Reading the interface of a minibinder against a BLUF domain-containing protein

The starting design was a helical minibinder of 89 residues, modelled against a BLUF domain-containing protein from Alphaproteobacteria. Every structure and binding effect described here was predicted by computation rather than measured.

Target sequence: MRTKRTSLVNLIYFSRLSLAADAPTRARQVSEIAKHAQKKNEFAVITSFLILEGNFAVQIIEGERLSVNETFQRIAADARHRDVKIVEWREIIKRAFVTSFTTGIRGGTTEAHFSKAGLLPMLQRGTPKASTIHNLATTLQHDTMSKQGIDHLFG

Starting binder sequence: SEKEAKKAIKEYLEKRFDKLIEKMGLDPDDEDDYKKEIEKLVDDEYKEAKKFAKKTKNPELKKGMTKTLKNPRNLKSIFAVLFEQRAQQ

The binder's first helix hydrogen bonded to target Glu42 through Tyr12 and Arg16, while its Lys23 and Met24 rested on target Val45. Its third helix met target Gly149 and Ile150. Its fourth lay along target Lys94, Arg95 and Val98, with binder Glu84 forming a salt bridge to Arg95. Each step altered the incumbent, the best design so far, and was compared with it.

The first step changed glycine 64 to alanine and glutamine 88 to leucine, and predicted engagement was enhanced. Binder Gly64 had grazed target Gln148, and Ala64 also brushed Lys147 and Gly149. Leu88 settled against target Thr6, which the glutamine had only skimmed, although binder Met24 lost its backbone hydrogen bond to that threonine. Alanine favors helices more than glycine does, and leucine offers nonpolar packing, so either could have helped. The pair became the incumbent.

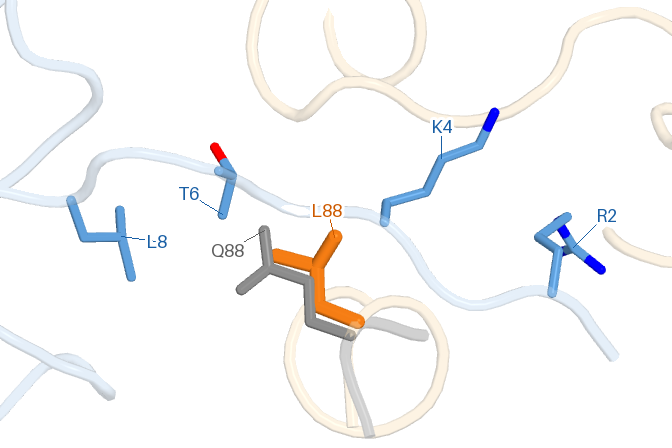
Glutamine 88 to leucine, with the old side chain gray, the new one orange, and target Arg2, Lys4, Thr6 and Leu8 blue. Each close-up shows one of several predicted models, with close polar atoms joined by dashes; the description keeps to bonds found in a majority of the models.

Step two changed glutamate 84 to glutamine, and the variant was predicted to lose much of its affinity. Binder Glu84 had packed against target Arg95 and paired with its charge, whereas the variant could not be placed reliably. Glutamine has nearly the same shape but is neutral, which points to the salt bridge as an anchor.

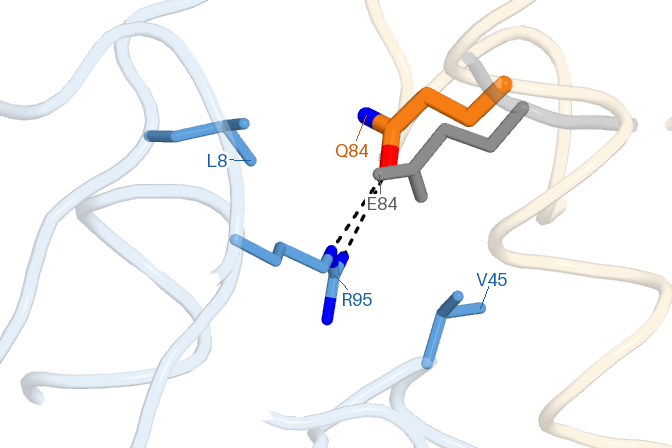
Glutamate 84 to glutamine, beside target Leu8, Val45 and Arg95.

For lysine 23 to asparagine, in step three, computed affinity was lower than the incumbent's. Binder Lys23 had lain against target Val45, but Asn23 only brushed it and nearby residues, and binder Met24 came off target Leu8. The shorter polar side chain probably could not replace the hydrocarbon stem of lysine.

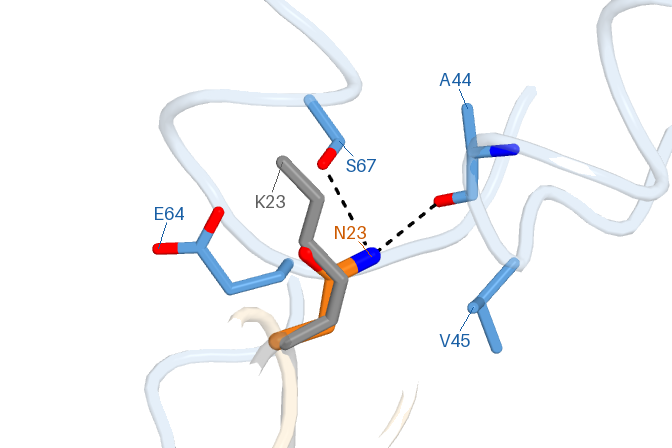
Lysine 23 to asparagine, near target Ala44, Val45, Glu64 and Ser67.

Once step four introduced aspartate 30 to glutamate and alanine 64 to serine, the modelled interaction persisted about as before. Binder Glu30 just reached target Arg2, where the aspartate had lacked a stable partner, and Ser64 hydrogen bonded to the backbone of target Lys147. Binder Arg16 and Leu88 lost packing, perhaps offsetting those gains. The incumbent stayed.

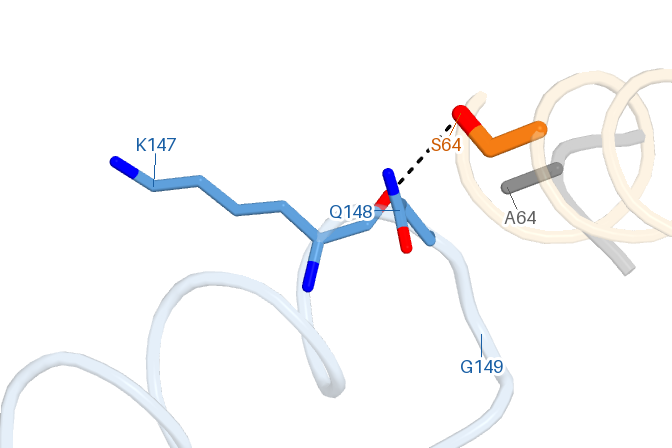
Alanine 64 to serine, with target Lys147, Gln148 and Gly149.

When the binder took on aspartate 27 to phenylalanine and isoleucine 78 to lysine in step five, predicted engagement was severely impaired. Binder Asp27 had merely grazed target Arg2, but Ile78 had nestled against Val98 and Phe154. The variant found no dependable position. Placing a charge in that hydrophobic patch is the likelier cause, though the two substitutions were not separated.

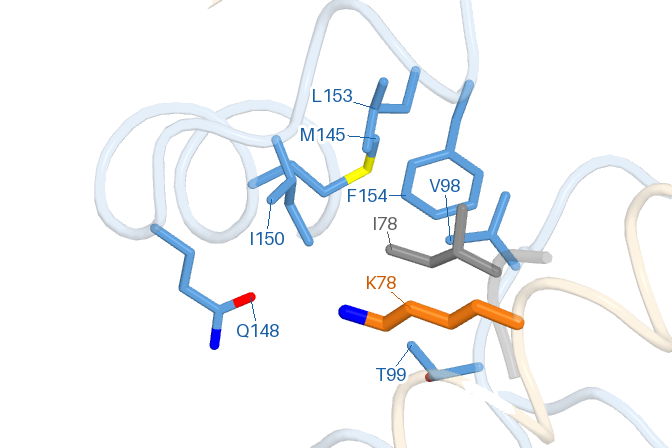
Isoleucine 78 to lysine, among target Val98, Met145, Ile150, Leu153 and Phe154.

The glutamine 85 to leucine variant of step six lost a great deal of predicted affinity, and its placement became uncertain. Binder Gln85 had made only glancing contact with target Lys94, Arg95 and Phe154. A polar amide may suit those charged neighbors better than leucine, but such light contacts do not explain so large a loss.

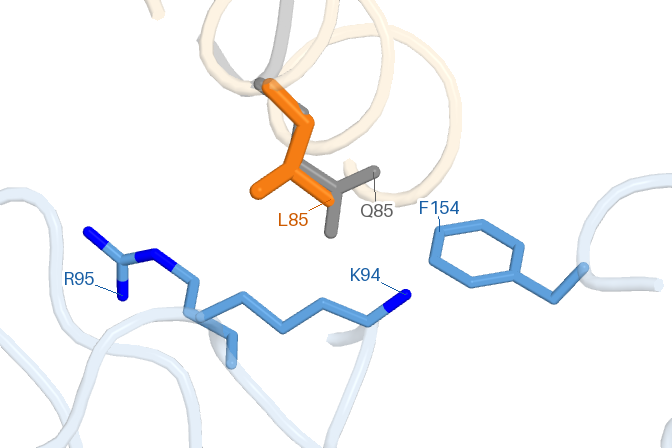
Glutamine 85 to leucine, overlaid on the earlier pose near target Lys94, Arg95 and Phe154.

Step seven changed methionine 24 to arginine, and computed affinity was far lower. Binder Met24 had fitted against target Leu8 and Val45, and with arginine no convincing arrangement emerged. Those hydrophobic side chains presumably offered a charged group nothing in exchange for the water it would have to shed.

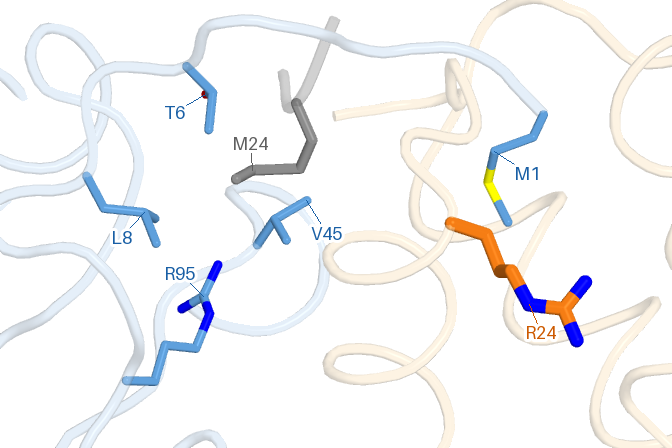
Methionine 24 to arginine, overlaid on the earlier pose near target Thr6, Leu8, Val45 and Arg95.

With tyrosine 34 to histidine in step eight, the predicted interaction weakened drastically and the binder had no reliable placement. Binder Tyr34 had rested on target Met1 in the starting design but had no lasting target contact in the incumbent. The interface therefore leaves this result unexplained, although the tyrosine may have supported the binder's own fold.

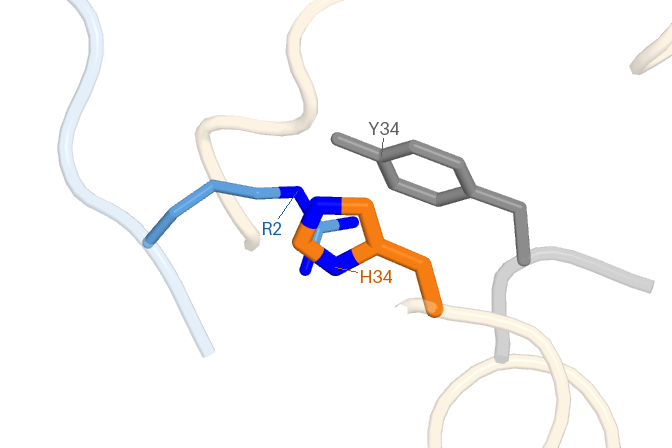
Tyrosine 34 to histidine, overlaid on the earlier pose with target Arg2.

Step nine combined leucine 61 to serine with methionine 65 to proline, and engagement was expected to be greatly impaired. Binder Leu61 had skimmed target Ser146 and Gly149, and Met65 had covered Gly149. The variant's position was unresolved. Proline disrupts helical hydrogen bonding and serine removes hydrophobic bulk, so either could have unsettled the third helix.

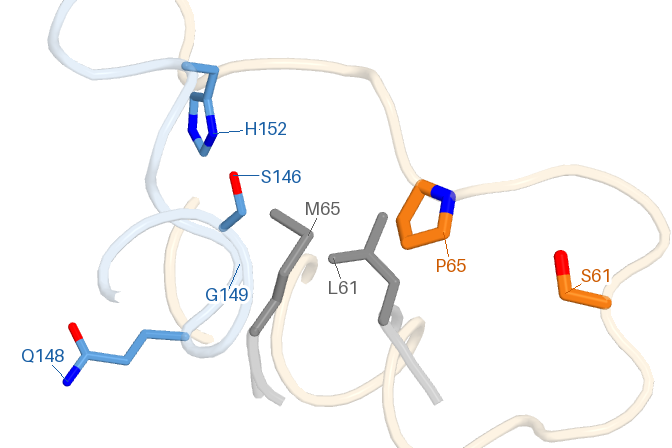
Leucine 61 to serine and methionine 65 to proline, overlaid on the earlier pose near target Ser146, Gln148, Gly149 and His152.

In step ten, the serine 77 to aspartate variant suffered a large loss of predicted affinity. Binder Ser77 had hydrogen bonded to the backbone of target Val98, and the variant could not be positioned with confidence. Aspartate is larger, charged and normally unable to donate a hydrogen bond, so it probably fitted poorly this close to the target's main chain.

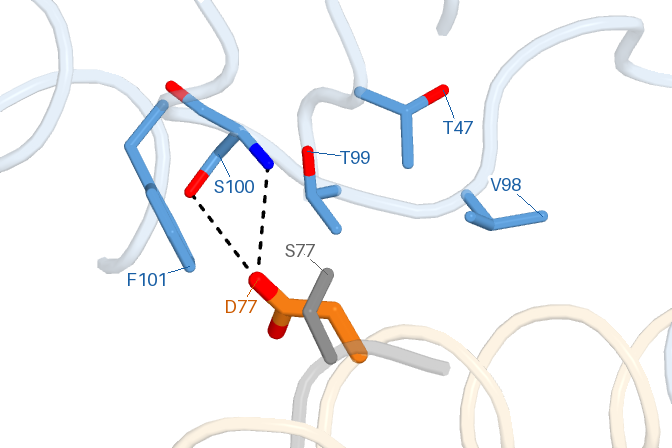
Serine 77 to aspartate, beside target Thr47, Val98, Thr99, Ser100 and Phe101.

For phenylalanine 52 to lysine, in step eleven, computed affinity was higher. Binder Phe52 had made no consistent target contact, whereas Lys52 both lay against target His152 and hydrogen bonded to it. Binder Ile78 also gained target Leu153, although Arg16 and Leu88 lost packing. A flexible side chain with a polar tip apparently suited this edge of the site. The variant became the incumbent.

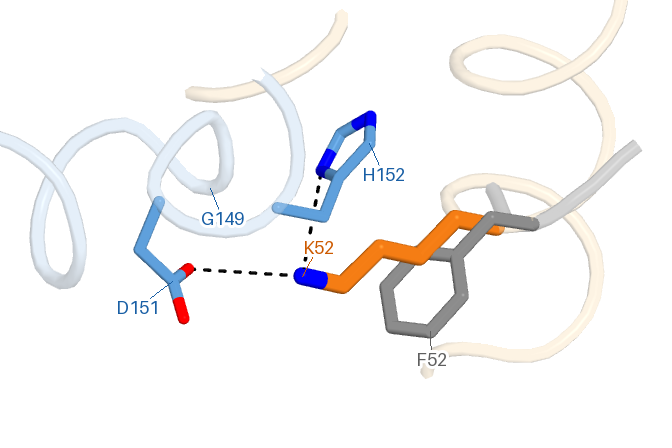
Phenylalanine 52 to lysine, with target Gly149, Asp151 and His152.

Once step twelve introduced glutamate 84 to aspartate and leucine 88 to phenylalanine, the modelled interaction weakened. Binder Asp84 lost the salt bridge to target Arg95 and rested on Val45 instead, while Phe88, like the leucine, only grazed the target's N-terminal stretch. The binder shifted, taking its Lys23 and Met24 off Val45. Together with step two, this suggests that position 84 needed reach as well as charge, though Phe88 may share the blame.

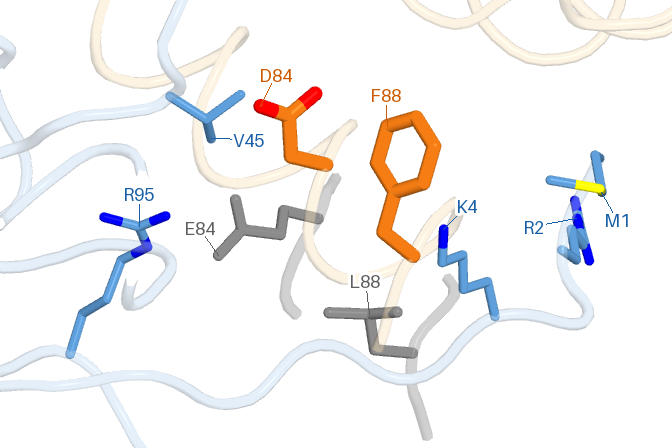
Glutamate 84 to aspartate and leucine 88 to phenylalanine, with target Met1, Arg2, Lys4, Val45 and Arg95.

When the binder took on threonine 68 to tyrosine in step thirteen, predicted engagement was badly impaired. Binder Tyr68 kept the threonine's packing on target Ile150 and added Gln148. Other contacts were exchanged, with binder Met24 leaving target Val45 and Ile78 trading Leu153 for Phe154. The bulky ring may have changed how the binder sat, but the contacts account poorly for the size of the loss.

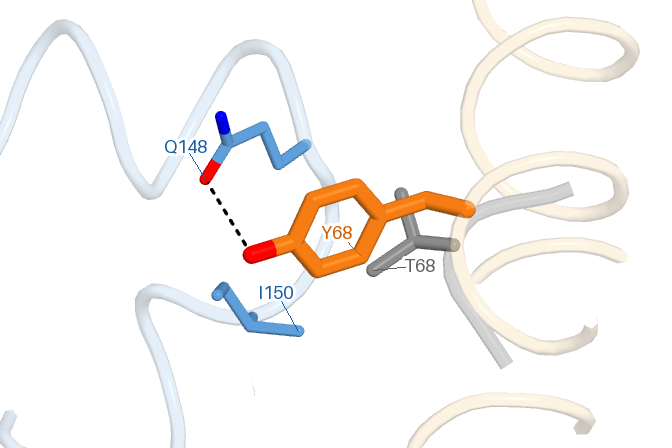
Threonine 68 to tyrosine, beside target Gln148 and Ile150.

The valine 81 to isoleucine variant of step fourteen kept roughly the incumbent's predicted affinity. Binder Val81 had packed against target Arg95, Val98 and Phe154, while Ile81 touched its surroundings only lightly. Binder Ala49 gained target Leu153 and Phe154, but Tyr12 lost its hydrogen bond to target Glu42. The extra carbon seemed tolerated without benefit, and valine stayed.

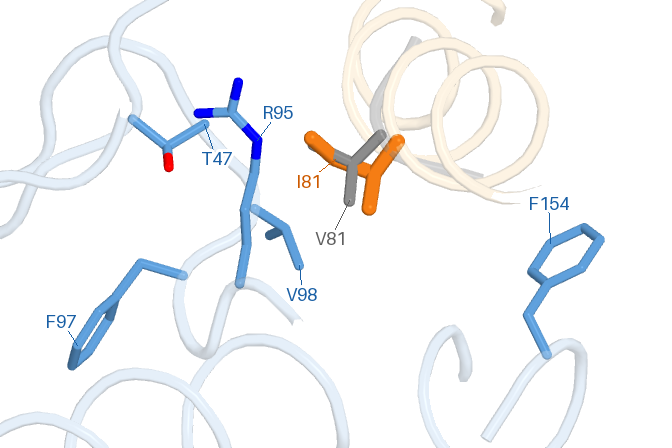
Valine 81 to isoleucine, among target Thr47, Arg95, Phe97, Val98 and Phe154.

Step fifteen changed methionine 24 to lysine, and computed affinity was much lower. Binder Lys24 gave up the methionine's packing on target Val45 and only brushed Thr6. Binder Lys23 also left Val45, and Tyr12 lost its bond to target Glu42. As with arginine, a positive charge appeared ill suited to this hydrophobic spot.

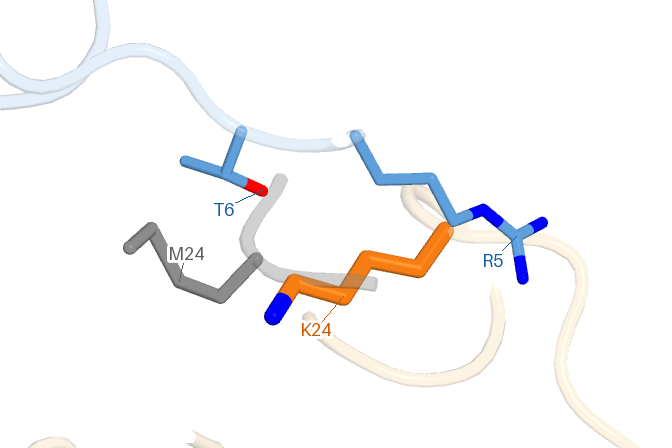
Methionine 24 to lysine, with the earlier binder overlaid on the new pose near target Arg5 and Thr6.

With glutamate 45 to arginine in step sixteen, the predicted interaction remained essentially unaltered. Binder Glu45 had leaned on target Leu153, and Arg45 leaned on Phe154, with gains and losses among neighboring contacts. Since reversing the charge mattered so little, this position probably contributed through its hydrocarbon stem. The incumbent was retained.

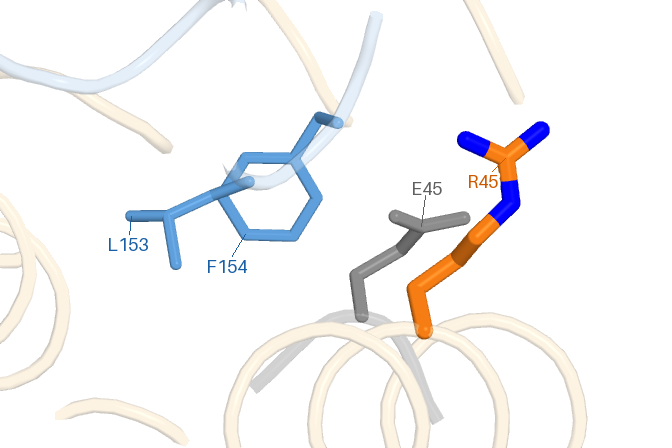
Glutamate 45 to arginine, beside target Leu153 and Phe154.

When the binder took on asparagine 74 to leucine in step seventeen, predicted engagement was enhanced. Binder Asn74 had lacked a steady partner, whereas Leu74 packed against target Ile150, plausibly extending the hydrophobic patch around binder Ile78. The first helix also rearranged its contacts: Lys19 hydrogen bonded to the backbone of target Glu42, Met24 left target Val45, and Arg16 settled there despite the nearby positive charge of target Arg95. The substitution was kept.

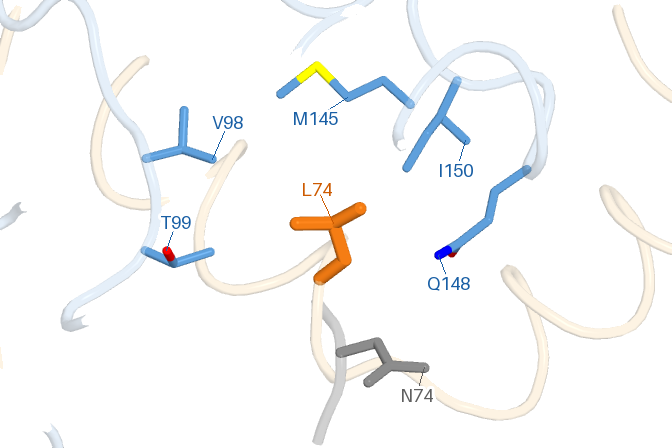
Asparagine 74 to leucine, among target Val98, Thr99, Met145, Gln148 and Ile150.

That variant was the best overall, carrying Lys52, Ala64, Leu74 and Leu88. It had a confidently modelled interface and was predicted to bind far better than the starting design.

Final binder sequence: SEKEAKKAIKEYLEKRFDKLIEKMGLDPDDEDDYKKEIEKLVDDEYKEAKKKAKKTKNPELKKAMTKTLKNPRLLKSIFAVLFEQRALQ

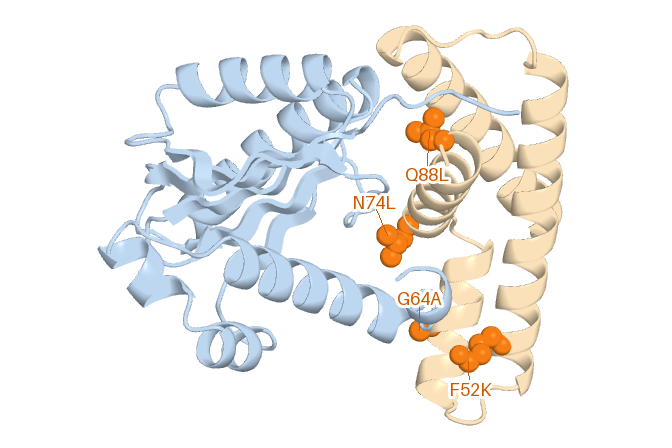
The final complex, with the target pale blue, the binder pale orange and the side chains that differ from the start as orange spheres.

Against this target, the predictions favor a binder whose fourth helix brings hydrophobic side chains at positions 74, 78 and 81 onto the patch formed by target Val98, Met145, Ile150, Leu153 and Phe154. Around them, they favor glutamate at 84 to reach target Arg95, a small neutral serine at 77, glutamine at 85 and a compact threonine at 68. At the edge, binder Lys52 suited target His152. On the first helix, they favor methionine at 24 near target Leu8, a long side chain at 23 near Ala44 and Val45, and keeping the Tyr12 hydrogen bond to target Glu42.

Binder positions 45 and 81 showed some latitude, as did 30 and 64 when changed together. The predictions argue against positive charge at 24, aspartate at 77, a bulky ring at 68, leucine at 85, histidine at 34 and neutralizing Glu84. On the weaker evidence of paired substitutions, they also discourage shortening Glu84, charging position 78 and placing proline in the third helix.